Biochemist: The target is a Rad60/SUMO-like domain-containing protein from Pseudovibrio: MLHFENYDKLYDPSMLSVIRDGIVIFSDSTSLSSWLSKKWNISSSKKQQYNDGSVDDEIKMESIKKPNVRMNIMYRSNRTISFSRPPTTIEAAYMFCDQLRKDFPELNGKLIFVNEYGEIVRFPFDCSDDELCRRIGLDGEFHDHDLMQEMGLE

The starting binder is a nanobody: QVQLVESGGGLVQAGGSLRLSCAASGFNFRGAMMHWYRQAPGKEREWVAAIFVGLGLDHYADSVKGRFTISRDNAKNTVYLQMNSLKPEDTAVYYCNVRKYDRSRGRVAYWGQGTQVTVSS

The predicted pose of the binder on its target:
């Protein structure tokens, strides 16, 4: 059982993004909303769709299983998910990320986390729940200098 | 050494616009997460917006979403905050900030000196 008080707080901002151009997470807001509705009650969605087919969507939602767990996300340009605090907690971010890794194994190796310090890690798919929480919190030790160089950022 | 220099503040009427600039030097700009904060008199410093410079990933506080846009110019090592539809409650000193990991010091933060924005009703 996870004890979320044992992890660092979710930094503001925390962002999940594709590692390079040409990768998308969801091709449209309907597939994102349908997928979220499997485990989340969506209380609002503010969409903008662009002529190139890309979508921005600001979503507020609460967990069906744990209604006191709420999150706000901004899905941007089919490629980036930002977690807004308040109310998004490490528990909410974990539940979202666990749903994502289980339902979209084809995104393995294609996603990164970035926090308010510019610290970056690959989003882990094949890891324990504890490791997922530590990487979402970016417990300092996971900052990936080699990834920075690979992406031309260092 | 790390330097952050804000400019572009001033007096503006409600509903107006201003563009703030933060000229940066002394660190790896492309790999940085750059922030804007603000502080009104008698209040705690409040986070406003952030950008991960190299990828252009931007994020905003709820109070400014839709009105403010953070951007950068890599050639000039400069971050901008475009502020539209300004309200009296946006009155504050606006600070540029960079947060970095330093191998010898760990997580560190550097601040600019601030630029005053005053929005009259």
């Amino acid at each position: 059982m996870l004890h979320f008080e044992n992890y660092d707080k979710l930094y503001d901002p925390s962002m999940l993004s594709v590692i390079r151009d040409g990768i998308v997470i969801f091709s449209d807001s309907t597939s994102l909303s349908s997928w979220l509705s499997k485990k989340w009650n969506i209380s609002s969605s503010k969409k903008q769709q662009y002529n190139d087919g890309s979508v921005d969507d600001e979503i507020k939602m609460e967990s069906i299983k744990k209604p006191n767990v709420r999150m706000n996300i901004m899905y941007r340009s089919n490629r980036t998910i930002s977690f807004s605090r308040p109310p998004t907690t490490i528990e909410a971010a974990y539940m979202f990320c666990d749903q994502l890794r289980k339902d979209f194994p084809e995104l393995n190796g294609k996603l990164i986390f970035v926090n308010e310090y510019g610290e970056i890690v690959r989003f882990p798919f094949d890891c324990s729940d504890d490791e997922l929480c530590r990487r979402i919190g970016l417990d300092g030790e996971f900052h990936d200098h080699d990834l920075m160089q690979e992406m031309g950022l260092e | 050494q790390v330097q952050l220099v804000e400019s572009g503040g001033g007096l503006v009427q409600a509903g107006g616009s201003l563009r703030l600039s933060c000229a940066a030097s002394g660190f790896n700009f492309r790999g940085a997460m750059m922030h804007w904060y603000r502080q009104a008199p008698g209040k705690e410093r409040e986070w406003v917006a952030a950008i991960f410079v190299g990828l252009g990933l931007d994020h905003y506080a709820d109070s400014v979403k839709g009105r403010f846009t953070i951007s950068r110019d890599n050639a000039k090592n400069t971050v901008y905050l475009q502020m539209n539809s300004l309200k009296p409650e946006d009155t504050a000193v606006y600070y540029c900030n960079v947060r970095k990991y330093d191998r010898s010091r760990g997580r560190v933060a550097y601040w600019g000196q601030g630029t005053q924005v005053t929005v009259s009703s």

Where do they meet?

Structural biologist: Every structure and outcome here comes from computation, not measurement. With each chain numbered sequentially, the binder's CDR1 and CDR3 gather around the target's E116 and Y117 loop and neighboring E119. CDR2 covers a hydrophobic target patch formed by V114, M151 and L153.

Biochemist: Call the best design so far the reference. What does the first trial, R99K in CDR3, do?

Structural biologist: It gives a predicted gain and becomes the reference. Lysine lies against target E116 and Y117 as arginine does, but without the salt bridge to E116. Binder M33 and F52 gain contacts with target V114 and I120, respectively, so the smaller side chain may let its neighbors settle.

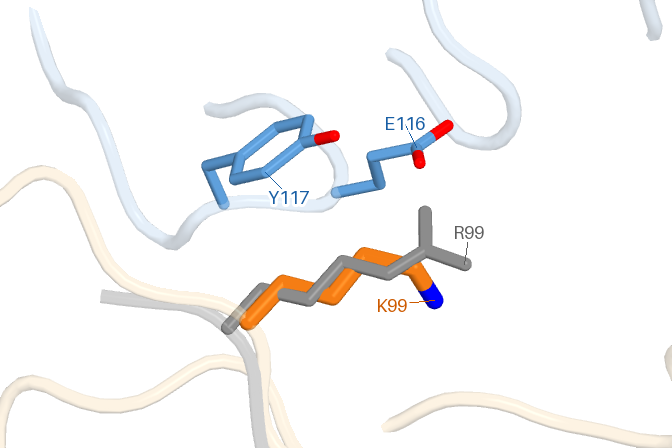
R99K beside target E116 and Y117, with the old side chain gray, the new one orange and target residues blue. These views use one predicted model apiece and draw its polar contacts as dashes; the text follows the consensus of the predictions, so the two can differ.

Biochemist: What about H35L+L57I+Y101F+R107I, across all three CDRs?

Structural biologist: Predicted affinity falls sharply. Binder position 35 loses its hydrogen bond to the target's E116 backbone, and position 57 leaves target M15. I107 still touches target Y117 but gives up arginine's salt bridge to E119 and hydrogen bonds to Y11 and the L138 backbone. F101 gains target G140. Stripping out polar bonds probably hurts, though no replacement is isolated.

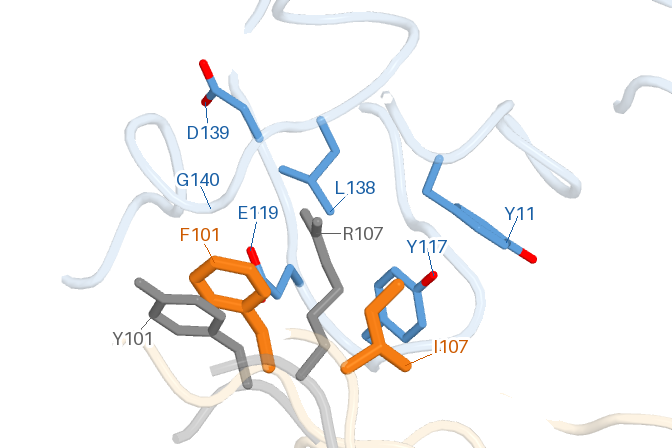
R107I and Y101F near target Y11, Y117, E119 and G140.

Biochemist: And R107Y alone?

Structural biologist: It underperforms in silico. Tyrosine keeps target Y117 and hydrogen-bonds to E119 and the G140 backbone, but the salt bridge and the links to Y11 and L138 disappear. Neutral hydrogen bonds seem a poor substitute for positive charge beside this acidic surface.

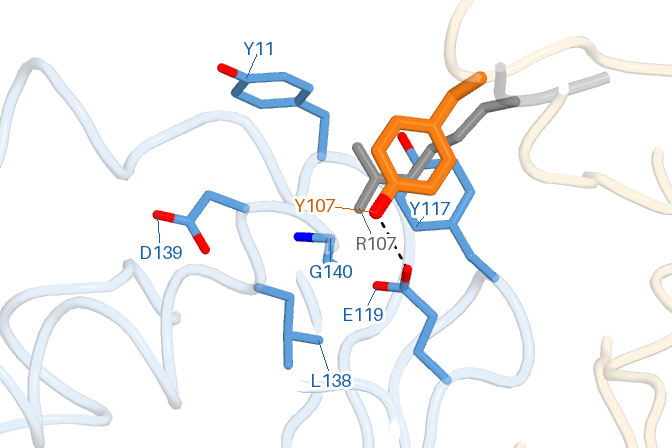
R107Y among target Y11, Y117, E119, L138 and G140.

Biochemist: How does M33Y in CDR1 fare?

Structural biologist: The modelled interaction gets weaker. Methionine touches target P13, M15, V114 and E116, whereas tyrosine keeps only the latter two and adds N115. Binder W47 and A50 also lose target P13. A rigid ring may follow this surface less well than a flexible chain.

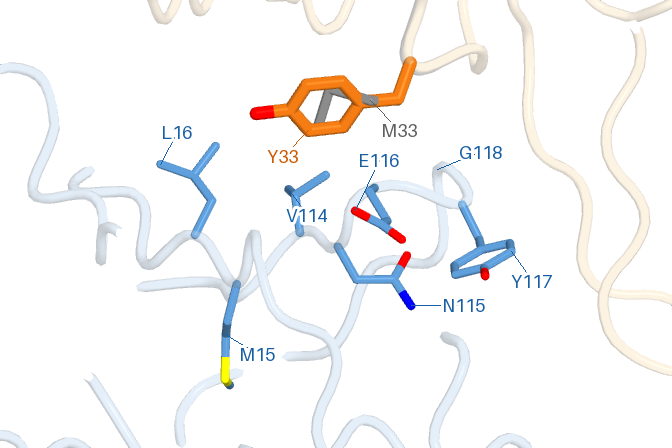
M33Y beside target M15, V114, N115 and E116.

Biochemist: What happens with K99Y?

Structural biologist: Predicted affinity is essentially unchanged, and the reference keeps lysine. Tyrosine holds target Y117 but lets go of E116, and some packing elsewhere lapses. That suggests positive charge is dispensable at this position.

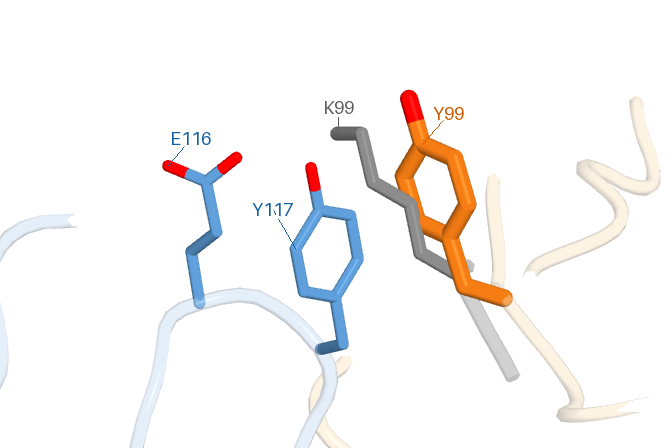
K99Y next to target E116 and Y117.

Biochemist: And N28D+G31E+K99D+Y101S, in CDR1 and CDR3?

Structural biologist: That is a large predicted loss, and the binder cannot be placed reliably. In the reference, binder N28 hydrogen-bonds to the target's L153 backbone and K99 rests against target E116 and Y117. New carboxylates could be repelled by this acidic site, but that is an inference about the whole set.

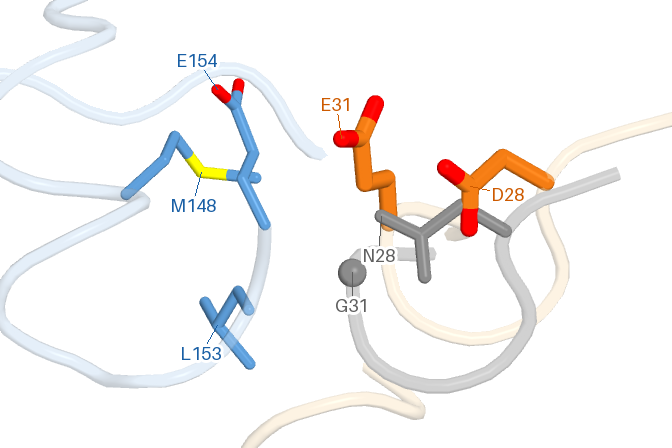
G31E and N28D with target M148, L153 and E154.

Biochemist: What does R107N do?

Structural biologist: It is computed to be unfavorable. Asparagine hydrogen-bonds to target Y117 but loses Y11, E119 and L138. It probably lacks both the reach and the charge to replace arginine.

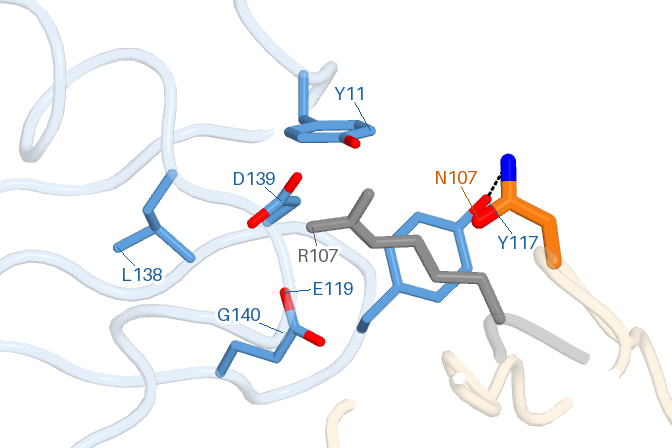
R107N among target Y11, Y117, E119 and L138.

Biochemist: How about L55N in CDR2?

Structural biologist: Predicted affinity falls. Leucine nestles against target M151 while its backbone hydrogen-bonds to R79, and asparagine makes no lasting contact at all. A polar amide appears ill suited to this hydrophobic patch.

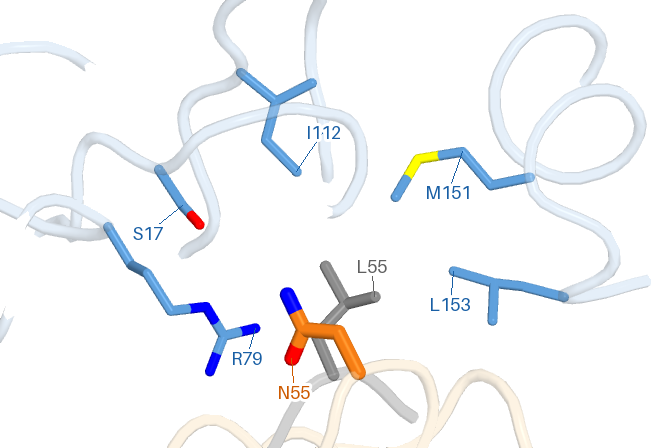
L55N near target R79, I112, M151 and L153.

Biochemist: And R107S?

Structural biologist: Serine underperforms in silico. Like asparagine, it hydrogen-bonds to target Y117 and abandons Y11, E119 and L138. Binder H59 gains contacts with target M15 and S82, apparently too little to offset losing the long cation.

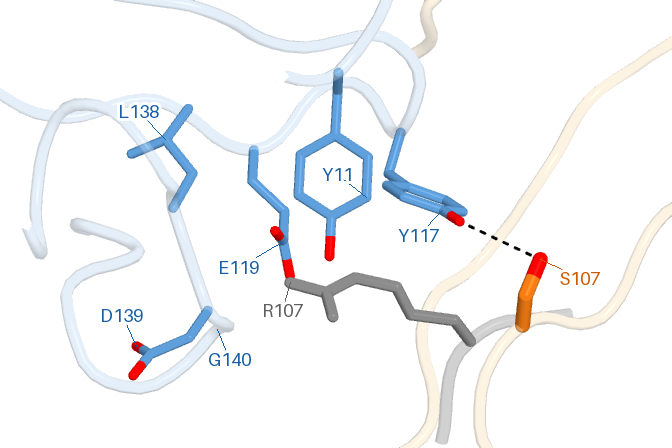
R107S among target Y11, Y117, E119 and L138.

Biochemist: What comes of F52L+L55F+Y101F+V108I?

Structural biologist: The result is a predicted loss. In CDR2, F52 spans target V114, G118, I120 and L153, while leucine retains only V114. F55 adds target I19, I112 and L153, F101 meets target E119 and G140, and binder position 108 stays peripheral. Losing the ring at 52 may outweigh those additions, but this trial cannot separate the effects.

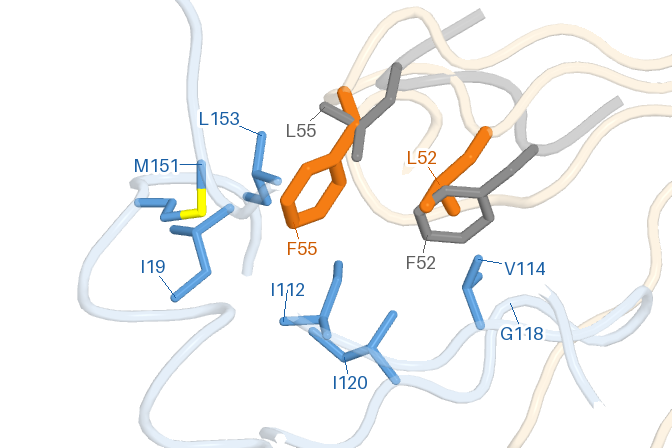
L55F and F52L with target I19, I112, V114, I120, M151 and L153.

Biochemist: What about K100F+R107K+V108L+A109D, all in CDR3?

Structural biologist: The modelled interaction gets stronger, and all four join K99 in the reference. K107 keeps target Y11 and Y117, including the hydrogen bond to Y11, but loses the E119 salt bridge and the L138 bond. Before and after, binder positions 100 and 108 only graze target Y117, and 109 has no stable contact. The contacts do not explain the gain, and no single replacement can take the credit.

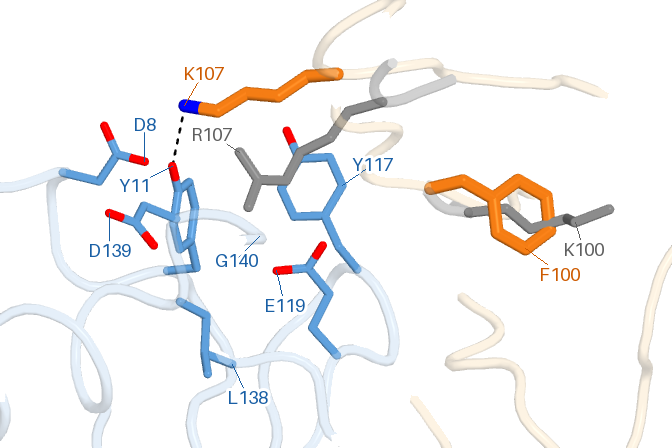
R107K and K100F near target Y11, Y117, E119 and L138.

Biochemist: How does A50V in CDR2 compare with that reference?

Structural biologist: It is computed to be unfavorable. Alanine sits against target P13, while valine only brushes M15. Binder H35 also loses its packing and hydrogen bond with target E116. Despite new contacts elsewhere, the extra bulk seems to disturb the neighboring fit.

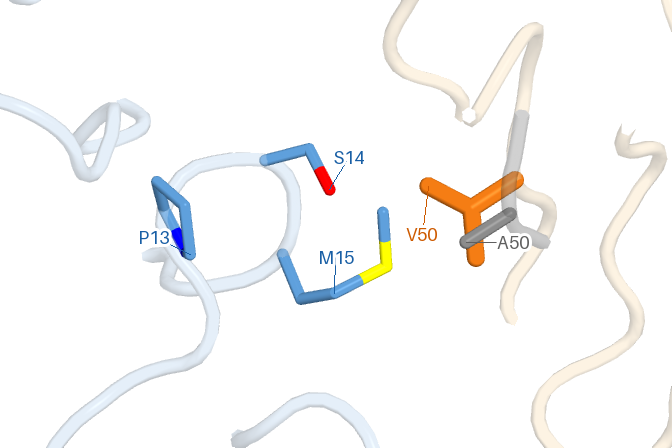
A50V beside target P13, S14 and M15.

Biochemist: And Y101R in CDR3?

Structural biologist: Predicted affinity falls. In this reference, tyrosine lies along target E119, D139 and G140 and hydrogen-bonds to the D139 backbone. Arginine trades D139 and G140 for Y117, a salt bridge to E119 and a bond to the L138 backbone. Those look attractive, so the contacts leave the loss unexplained.

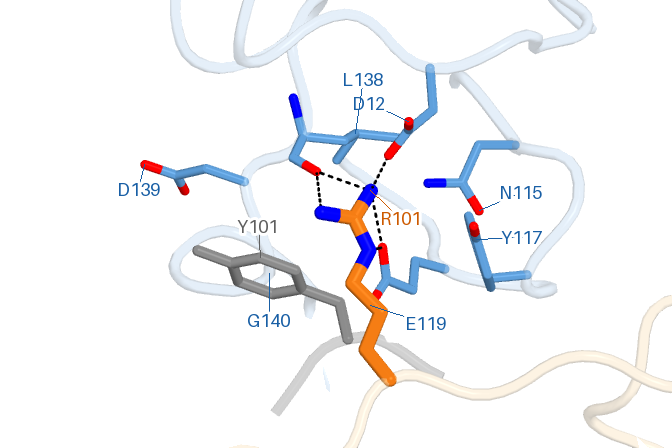
Y101R among target Y117, E119, L138, D139 and G140.

Biochemist: What does H35N+F52V+H59L+K107V give?

Structural biologist: It underperforms badly in silico, with no dependable bound arrangement. In the reference, H35 bonds to target E116, F52 covers the hydrophobic patch, H59 touches target P13 and S82, and K107 engages target Y11 and Y117. Changing them together plausibly removes too much support.

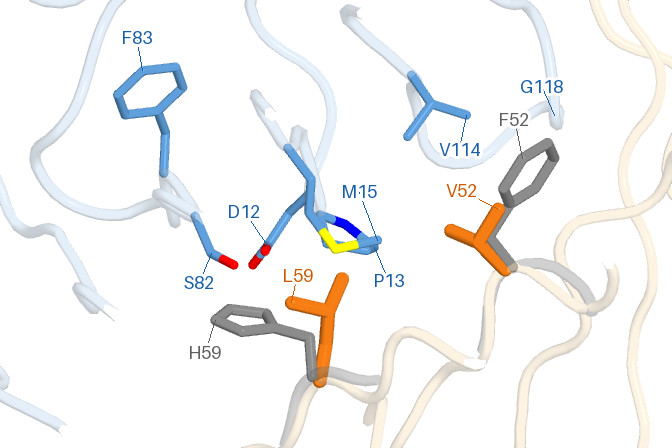
H59L and F52V laid onto the earlier design's pose, near target P13, S82, V114 and G118.

Biochemist: And Y101H?

Structural biologist: Predicted affinity rises, and histidine enters the reference. It leaves target D139 and G140, hydrogen-bonds to E119 and touches H143. Binder R103 gains target H145, and M33 exchanges target V114 for Y117 and G118, though binder W47 loses P13. A compact polar ring may fit beside E119 better than the longer tyrosine or arginine.

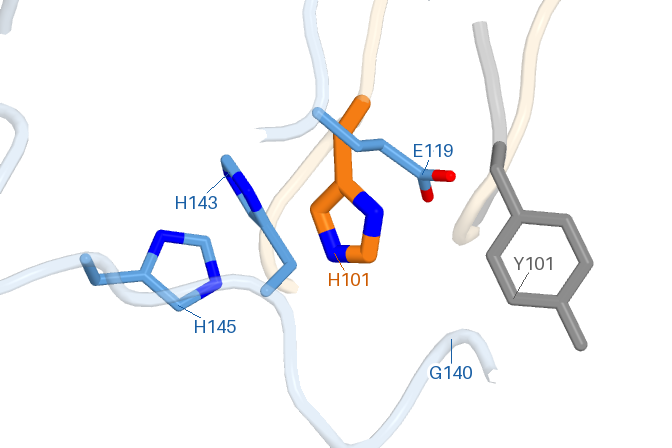
Y101H with the old binder laid onto the new pose, near target E119, G140, H143 and H145.

Biochemist: Which design is best overall?

Structural biologist: The one carrying R99K+K100F+Y101H+R107K+V108L+A109D: QVQLVESGGGLVQAGGSLRLSCAASGFNFRGAMMHWYRQAPGKEREWVAAIFVGLGLDHYADSVKGRFTISRDNAKNTVYLQMNSLKPEDTAVYYCNVKFHDRSRGKLDYWGQGTQVTVSS

It far outperforms the starting binder in silico, and its interface is predicted with confidence. In this model, K107 forms a salt bridge with target E119, and R103 forms one with target E154.

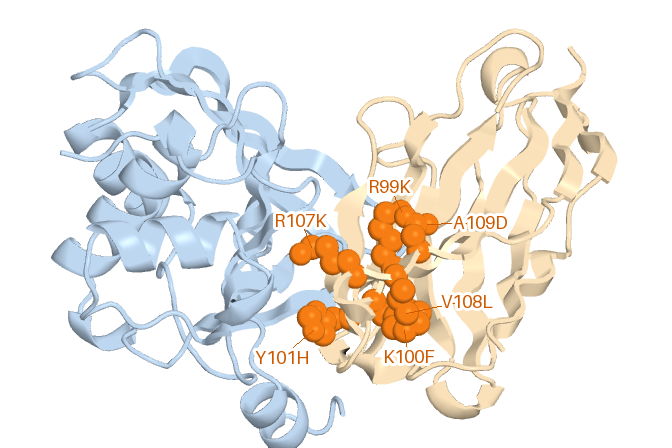
The whole final complex, with the target pale blue, the binder pale orange and side chains that differ from the start as orange spheres.

Biochemist: So what does this target want from a binder?

Structural biologist: The predictions favor a long, positive side chain at binder position 107, beside target Y11, Y117 and E119, and histidine at 101. At 99, lysine or tyrosine serves about equally. They also favor flexible M33, small A50 and hydrophobic L55. H35 at the target's E116 backbone and aromatic F52 on the hydrophobic patch look worth keeping, though both change only in combinations.

They disfavor neutral residues at 107, added bulk at 33 or 50, a polar amide at 55 and, less certainly, several new acids facing the site. Even on this acidic surface, positive charge needs the appropriate position: arginine at 101 makes a salt bridge and is still a predicted loss.